Target, the addiction module toxin RelE from Candidatus Wildermuthbacteria: MEFYFWKASDGKLPVKEFIRREIDKQNAGKFWQRLEFFRELSISSMWREQHLGHYDHELDYLRIILKGVYCRIFCIVEGQKCILFHAFIKKGNKIPAKEAKIAKERVRIYKSR

Starting nanobody: QVQLQESGGGLVQAGGSLRLSCTASGRTSRLRAMGWFRQAPGKDREFVAAIRWSTGSTDNAGSVKGRFTISRDNAKNTVYLQMNSLKPEDTAVYYCAADDFPSLRDPDQYDYWGQGTQVTVSS

Co-folded model of the target and the binder:
């Protein structure tokens, strides 16, 4: 499947900025390797192997497990394209509602374009 | 910071060939893909070809498939675009682009760009 990084009105790519700024250098390399691995998978394999998860009727998310770090990336799947809106480090058992709120706002902007 | 410098553009007759080069300098260790885009006057910038470092896989636009070949020299941080069987419709400014994880065909997904090199194909 192909990955598209949602672009904000200021020209920045928030998910790429997260990886560059919030993830240590060693784990950033592993993050890119995980996305390359996912590119070779079918959408059905992504769901079956639980690399994708369902958050609610508006959002899905990617699970990326790194050394000592659990990342989630809120996304929408459109055909063979996975659009990445918001990434965060998961620290507890639940996805915090504030992270989903950020992603939903970006999805709404994306759909209004 | 990454700097990209294109070279190899020029004037050529239809049916001819050119080889474009793009050399990356600066903080290049994070780059994972490089590609070529082109822009004719009055048109949007369009995808030509790209190559991924990790897999060596290439992608070519349908309009140039079989005529253009992208390749890389890792030791020189350089990608090449071999353009054969050139047509007048290939006339454009050709831009090199690079990024750490682009969707290869989408110019909005690339952070680094060269200044462009003109290719003109006369009939």
């Amino acid at each position: 499947m192909e990955f598209y990084f949602w672009k904000a009105s200021d020209g920045k790519l928030p998910v790429k900025e997260f990886i560059r700024r919030e993830i240590d250098k060693q784990n950033a390399g592993k993050f890119w390797q995980r996305l390359e691995f996912f590119r070779e998978l079918s959408i059905s394999s992504m769901w079956r192997e639980q690399h994708l998860g369902h958050y609610d009727h508006e959002l899905d998310y990617l699970r990326i497990i790194l050394k000592g770090v659990y990342c989630r990336i809120f996304c929408i799947v459109e055909g063979q394209k996975c659009i990445l809106f918001h990434a965060f480090i998961k620290k507890g058992n639940k996805i915090p509602a504030k992270e989903a709120k950020i992603a939903k706002e970006r999805v709404r902007i994306y759909k209004s374009r | 910071q990454v700097q990209l410098q294109e070279s190899g553009g020029g004037l050529v007759q239809a049916g001819g060939s050119l080889r474009l080069s793009c050399t990356a300098s600066g903080r290049t260790s994070r780059l994972r893909a490089m590609g070529w885009f082109r822009q004719a006057p009055g048109k949007d910038r369009e995808f030509v070809a790209a190559i991924r470092w990790s897999t060596g896989s290439t992608d070519n636009a349908g309009s140039v498939k079989g005529r253009f070949t992208i390749s890389r020299d890792n030791a020189k941080n350089t990608v090449y675009l071999q353009m054969n069987s050139l047509k007048p419709e290939d006339t454009a400014v050709y831009y090199c682009a690079a990024d750490d994880f682009p969707s290869l065909r989408d110019p909005d997904q690339y952070d680094y760009w060269g200044q462009g090199t003109q290719v003109t194909v006369s009939s």

Residues are numbered sequentially along each chain, with no antibody scheme. The site combines a target strand (Phe3, Tyr4, Phe5), loop residues Lys7 and Leu13, and helical surface including Lys16, Arg20, Trp32, Leu35, Glu36 and Arg39. All structures and binding outcomes here come from computation, and none is measured.

The binder initially works mostly through CDR3. Its Phe101 lies against the target's Phe3, Phe5, Trp32, Leu35, Glu36 and Arg39, and its Gln109 hydrogen-bonds to the target's Phe5 backbone. Binder aspartates 99, 100, 108 and 111 pair with basic target side chains, while Arg52 and Ser54 in CDR2 engage the target's Glu36. Edits always refer to the binder, and each variant is compared with the parent sequence, meaning the best design so far.

The variant p.Arg30Glu, p.Phe101Ile, p.Asp111Leu ranks worse. It cannot be placed reliably on the target, so only the old contacts offer clues. Arg30 in CDR1 merely grazes the target's Arg20, but Asp111 forms a salt bridge with it, which leucine cannot do. Isoleucine, smaller and branched near the backbone, probably also covers less surface than the Phe101 ring.

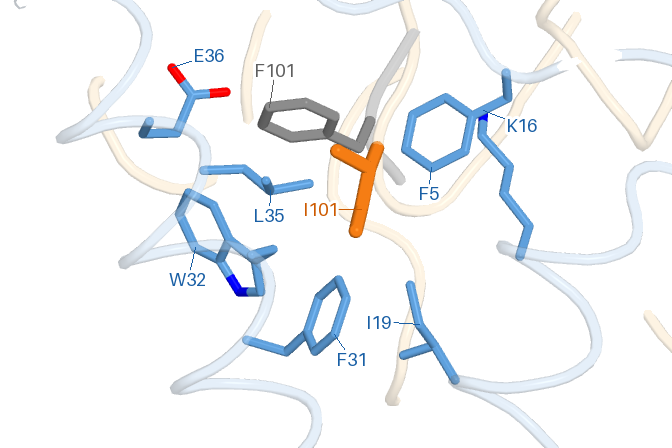
The p.Phe101Ile edit among target Phe5, Trp32, Leu35 and Glu36, with the old side chain gray, the new one orange and target residues blue. Only one of the repeated predictions is pictured each time, with dashes for its possible hydrogen bonds; the discussion ignores those that don't recur across predictions.

Combining p.Phe101Leu with p.Asp108Arg is disfavored by the calculation, and no dependable complex emerges. Leucine keeps the hydrophobicity but lacks a flat ring to set against the target's aromatics. Arginine puts a positive charge where Asp108 pairs with the target's Lys7. Either could be responsible.

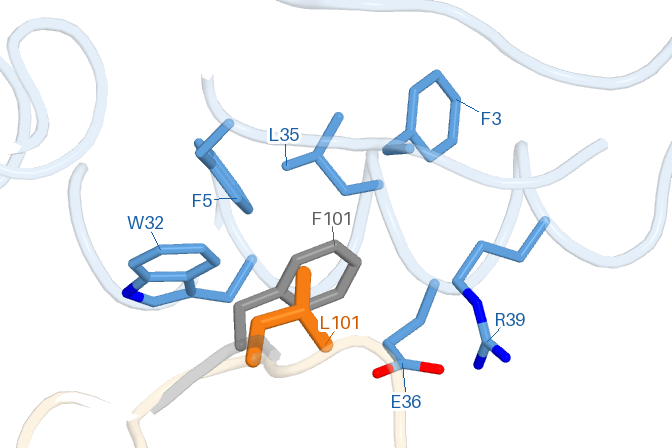
The p.Phe101Leu edit with target Phe3, Phe5, Trp32 and Leu35.

With p.Phe101Leu and p.Pro102Gln, predicted affinity is lower and the binding geometry is uncertain. Pro102 only brushes the target's Lys16, though its rigidity may help position the neighboring ring, which is also removed here.

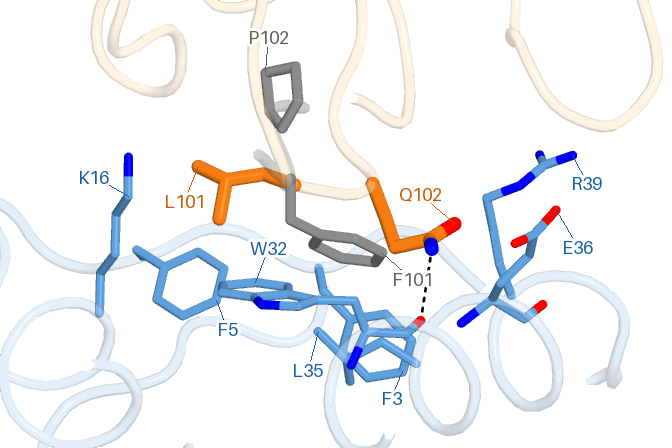
The p.Phe101Leu and p.Pro102Gln edits near target Phe5, Lys16 and Trp32.

The pair p.Arg30Tyr and p.Phe101Tyr is predicted to be harmful. The model again fails to settle on an arrangement, even with an aromatic ring at 101. Tyrosine's hydroxyl may be hard to accommodate among the target's nonpolar side chains, but the CDR1 edit could contribute too.

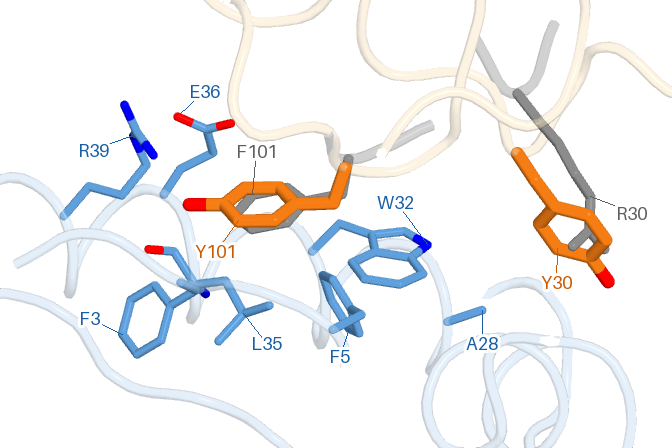
The p.Phe101Tyr and p.Arg30Tyr edits near target Phe5, Ala28, Trp32 and Leu35.

A variant carrying p.Ser103Asp and p.Asp108Ser ranks worse, with no trustworthy placement. Serine cannot replace the salt bridge from Asp108 to the target's Lys7. The new aspartate also introduces a charge where Ser103 lightly touches the target's nonpolar Phe3.

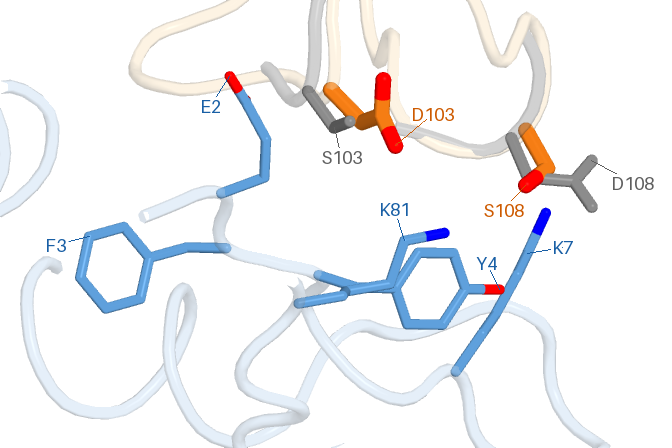
The p.Ser103Asp and p.Asp108Ser edits near target Phe3, Tyr4 and Lys7.

The calculation disfavors p.Asp99Thr with p.Asp100Ser. In the parent sequence, Asp99 pairs with the target's Lys16 and Arg20, and Asp100 pairs with Arg20 while resting on Trp32. Neutral hydroxyls cannot balance those positive charges, which may be why the modelled complex becomes unreliable.

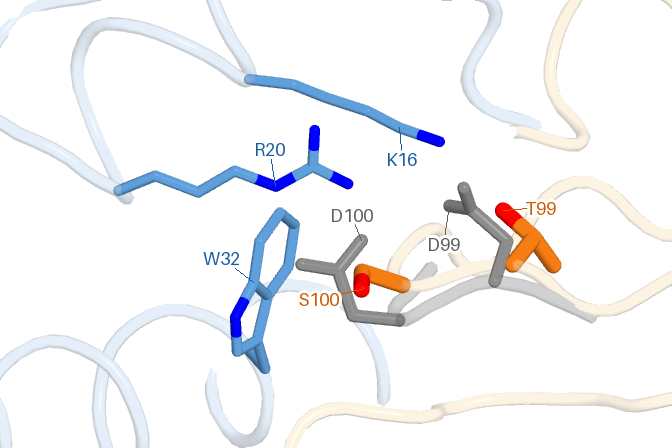
The p.Asp99Thr and p.Asp100Ser edits, laid onto the parent's pose, with target Lys16, Arg20 and Trp32.

Predicted affinity is lower for p.Arg52Val with p.Asp99Thr, and the docking is unresolved. Valine removes a possible repulsion from the target's Arg39, but also the salt bridge to its Glu36. Threonine gives up the charge pairing with the target's Lys16 and Arg20 as well.

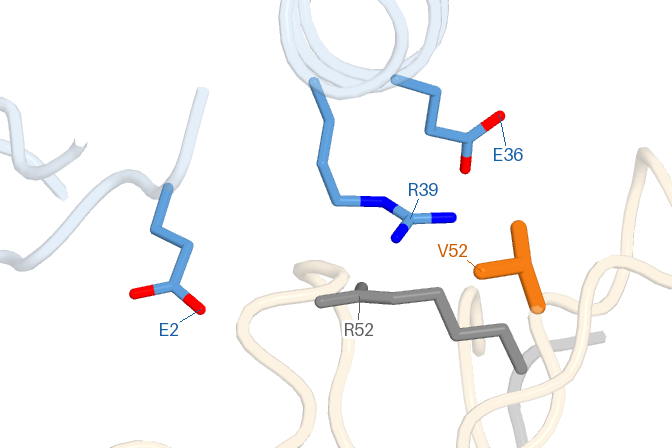
The p.Arg52Val edit beside target Glu36 and Arg39.

The edits p.Ser57Thr and p.Ser103Phe are predicted to be harmless, ranking about level with the parent sequence, which is kept. Position 57 in CDR2 has no consistent target contact either way. Position 103 trades a glancing touch on the target's Phe3 for one on Arg39, so the added ring finds little use. Binder Asp108 loses its salt bridge to the target's Lys7 without an evident net cost.

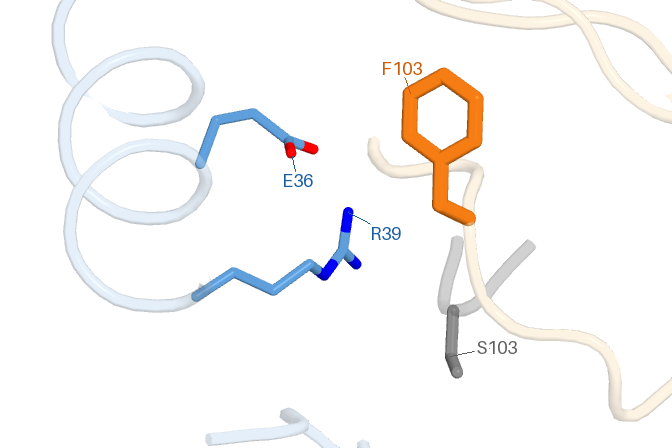
The p.Ser103Phe edit near target Glu36 and Arg39, with the old binder laid onto the new pose.

Together, p.Asp100Glu and p.Leu104Val rank better, and both enter the parent sequence. Glu100 keeps the salt bridge to the target's Arg20 and the contact with Trp32, and its extra methylene may make both easier to satisfy. Val104 reaches the target's Glu2 and Tyr4, where leucine had no regular partner. The binder's Pro102 backbone gains a hydrogen bond to target Arg39, although its Asp99 lets go of Arg20. The credit cannot be divided between the edits.

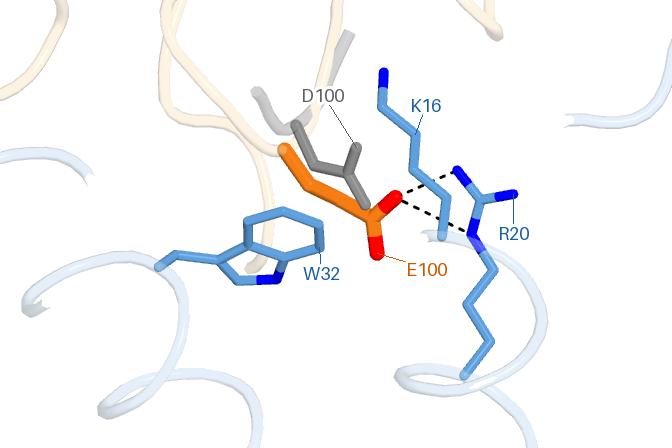
The p.Asp100Glu edit with target Lys16, Arg20 and Trp32.

The variant p.Phe101Leu, p.Asp106Tyr, p.Asp108Glu ranks far worse and yields no credible complex. Asp106 has only marginal contact with the target's Tyr4, and glutamate at 108 retains the charge that suits its Lys7. That makes the missing Phe101 ring the leading suspect, though it is not tested alone.

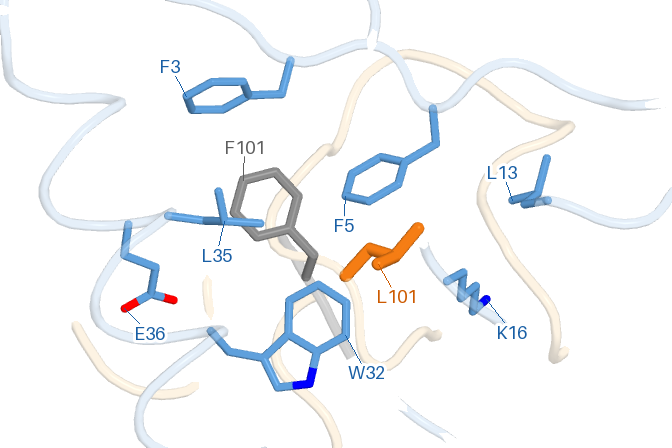
The p.Phe101Leu edit among target Phe3, Phe5, Trp32 and Leu35.

Predicted affinity is higher with p.Arg30Asn, p.Ser57Thr and p.Asp111Ser, and all three are carried forward. Arg30 sits close to the target's Arg20, a like charge, whereas neutral Asn30 settles against Trp32. Ser111 exchanges a salt bridge to the target's Arg20 for a hydrogen bond, and Thr57 stays out of contact. Binder Arg32 also gains a hydrogen bond to the target's Gly29 backbone. Relief of repulsion plausibly helps, and a charge at 111 appears dispensable in this setting.

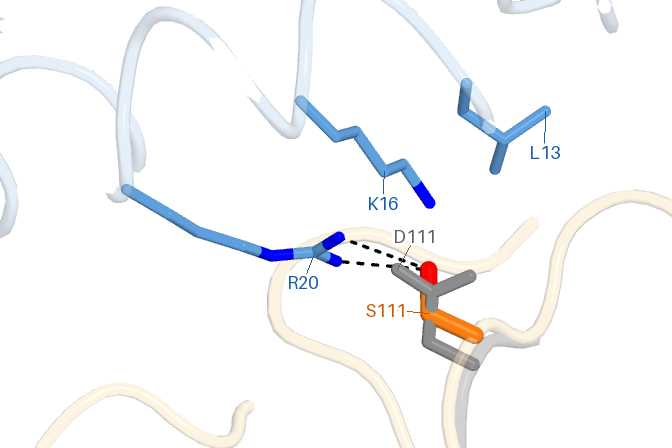
The p.Asp111Ser edit with target Leu13, Lys16 and Arg20.

The combination p.Arg32Glu, p.Arg52Lys, p.Ser111Asn is strongly disfavored by the calculation. Lys52 loses the salt bridge to the target's Glu36 yet remains near Arg39, keeping the repulsion without the attraction. Binder Glu32 drops the bond to the target's Gly29 backbone, and Asn111 only skims Arg20. The binder's Asn30 contact with target Trp32 and its Tyr112 hydrogen bond to Arg20 also disappear.

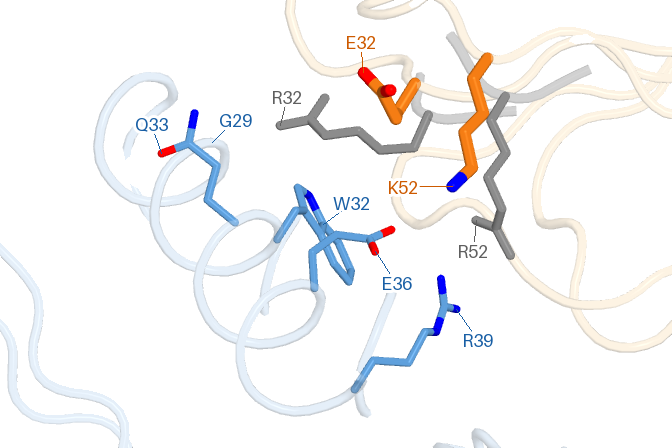
The p.Arg52Lys and p.Arg32Glu edits near target Gly29, Glu36 and Arg39.

The CDR1 edits p.Arg32Val and p.Ala33Glu are predicted to be helpful and join the parent sequence. Valine also gives up the bond to the target's Gly29, so that bond seems unnecessary. Val32 just grazes the target's Glu36, and Glu33 has no lasting target contact. Binder Pro102 now lies against the target's Glu36 and Arg39 while losing its backbone hydrogen bond. The benefit may be indirect, since the edited residues' own contacts do not explain it.

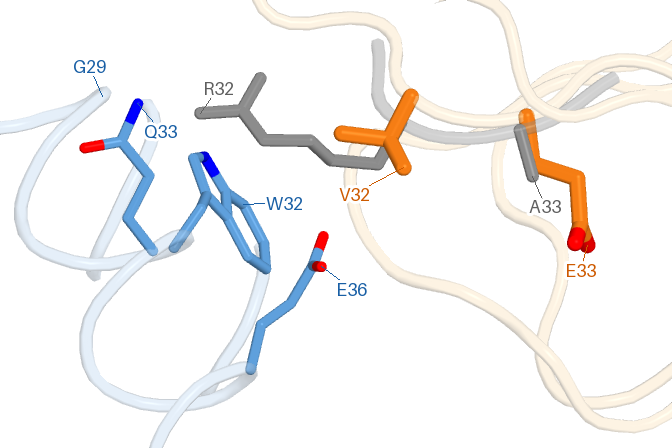
The p.Arg32Val and p.Ala33Glu edits near target Gly29, Trp32 and Glu36.

Making the reversions p.Asn30Arg and p.Glu100Asp ranks worse. Arg30 leaves the target's Trp32 to hydrogen-bond with the backbone of Ile19 and Ile23 and lie along Lys25. Asp100 keeps the same partners as glutamate, but binder Phe101 loses the target's Phe3, and Pro102 swaps its close fit against Arg39 for a backbone hydrogen bond. The new bonds apparently fail to repay the lost packing.

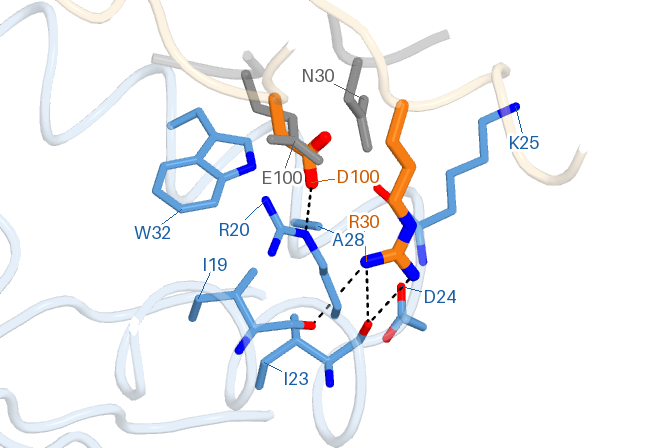
The p.Asn30Arg and p.Glu100Asp edits with target Ile19, Arg20, Ile23, Lys25 and Trp32.

For p.Asn30His with p.Gln109Tyr, predicted affinity is much lower. His30 gives up the target's Trp32 for a faint contact with Gly29. Tyr109 preserves the hydrogen bonds to the target's Phe5 and Lys16, trading contact with Tyr4 for Leu13. Binder Phe101 and Pro102 both lose the target's Glu36, suggesting that the bulkier residues shift how CDR3 sits.

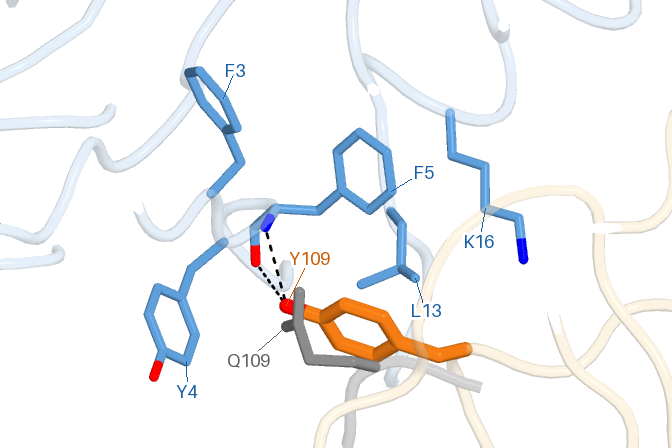
The p.Gln109Tyr edit beside target Tyr4, Phe5, Leu13 and Lys16.

The pair p.Glu100Asp and p.Asp108Arg ranks far worse. Asp100 still reaches the target's Arg20 and Trp32, but Arg108 forfeits the salt bridge to Lys7 and hardly meets the surface. Binder Asn30, Phe101 and Tyr112 each lose some packing too. Reversing the charge beside a lysine is plausibly costlier than merely losing the bridge, and the shorter acid may add to the penalty.

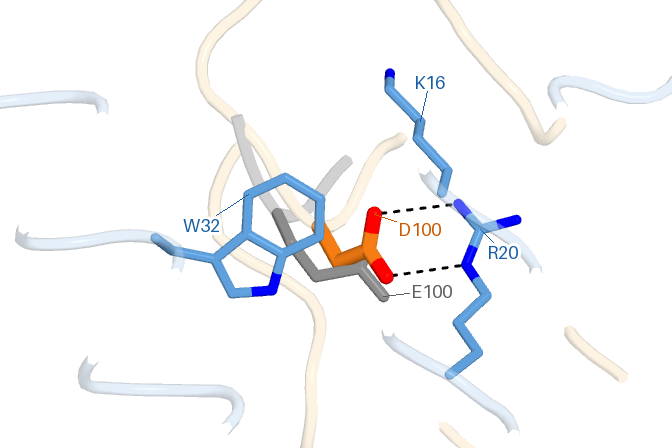
The p.Glu100Asp edit with target Lys16, Arg20 and Trp32.

Introducing p.Glu100Ile and p.Phe101Tyr is predicted to be very harmful, and the binder's position becomes indeterminate. Isoleucine offers nonpolar surface for the target's Trp32 but no charge for its Arg20. Tyrosine again brings a hydroxyl into a largely hydrophobic patch.

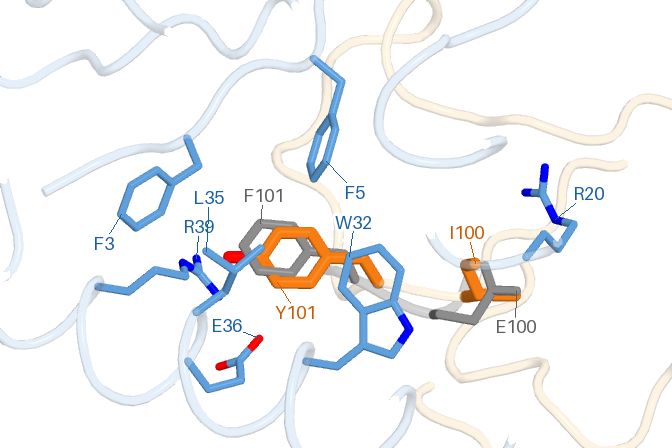
The p.Glu100Ile and p.Phe101Tyr edits among target Phe5, Arg20, Trp32 and Leu35.

The calculation heavily disfavors p.Arg52Tyr with p.Glu100Phe and finds no convincing binding mode. Aromatic rings can stack with arginine or tryptophan, but these replace the salt bridges to the target's Glu36 and Arg20. Added bulk seems a poor substitute for complementary charge here.

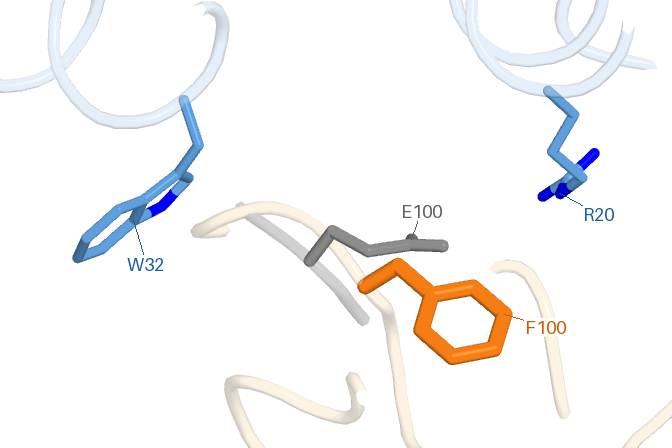
The p.Glu100Phe edit beside target Arg20 and Trp32.

With p.Glu100Asp and p.Tyr112Ile, predicted affinity is far lower. Tyr112 in CDR3 both lies against the target's Arg20 and hydrogen-bonds to it, and isoleucine does neither. Asp100 holds its salt bridge but loses the target's Trp32, as does binder Asn30. Both edits probably loosen the grip on this helical surface.

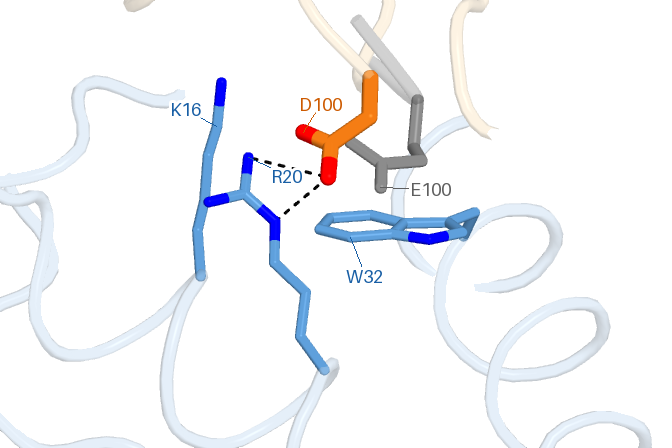
The p.Glu100Asp edit near target Lys16, Arg20 and Trp32.

The best design carries p.Arg30Asn, p.Arg32Val, p.Ala33Glu, p.Ser57Thr, p.Asp100Glu, p.Leu104Val and p.Asp111Ser. It ranks far better than the start, and its predicted interface is confident.

Final sequence: QVQLQESGGGLVQAGGSLRLSCTASGRTSNLVEMGWFRQAPGKDREFVAAIRWSTGTTDNAGSVKGRFTISRDNAKNTVYLQMNSLKPEDTAVYYCAADEFPSVRDPDQYSYWGQGTQVTVSS

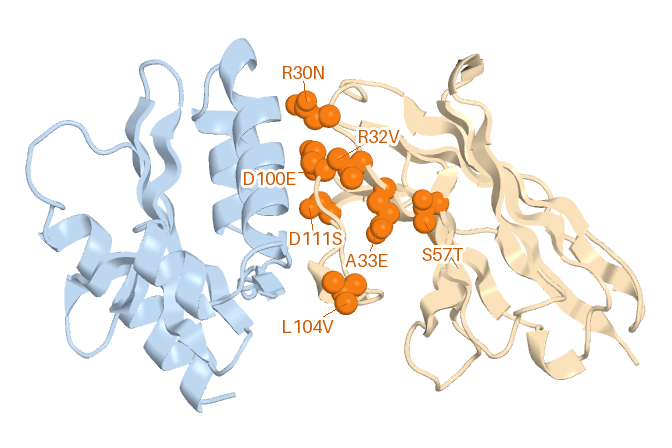
The whole final complex, with the target pale blue, the binder pale orange and side chains that differ from the start as orange spheres.

For this target, the predictions favor a phenylalanine at binder position 101, set against the target's Phe3, Phe5, Trp32 and Leu35, with Pro102 covering Glu36 and Arg39. Around that center they favor matched charges: Asp99 for the target's Lys16 and Arg20, Glu100 for Arg20, Asp108 for Lys7, and Arg52 for Glu36. Glutamate looks preferable to aspartate at 100, where it also lies on the target's Trp32. Neutral polar residues complete the interface, with Asn30 on the target's Trp32, Gln109 along its strand, and Ser111 and Tyr112 bonding to its Arg20.

The predictions argue against leucine, isoleucine or tyrosine at 101, arginine at 30 or 108, stripping the charge from 99 or 100, and replacing Arg52, even with lysine. Every variant combines edits, so these preferences are inferred from recurring patterns and modelled contacts.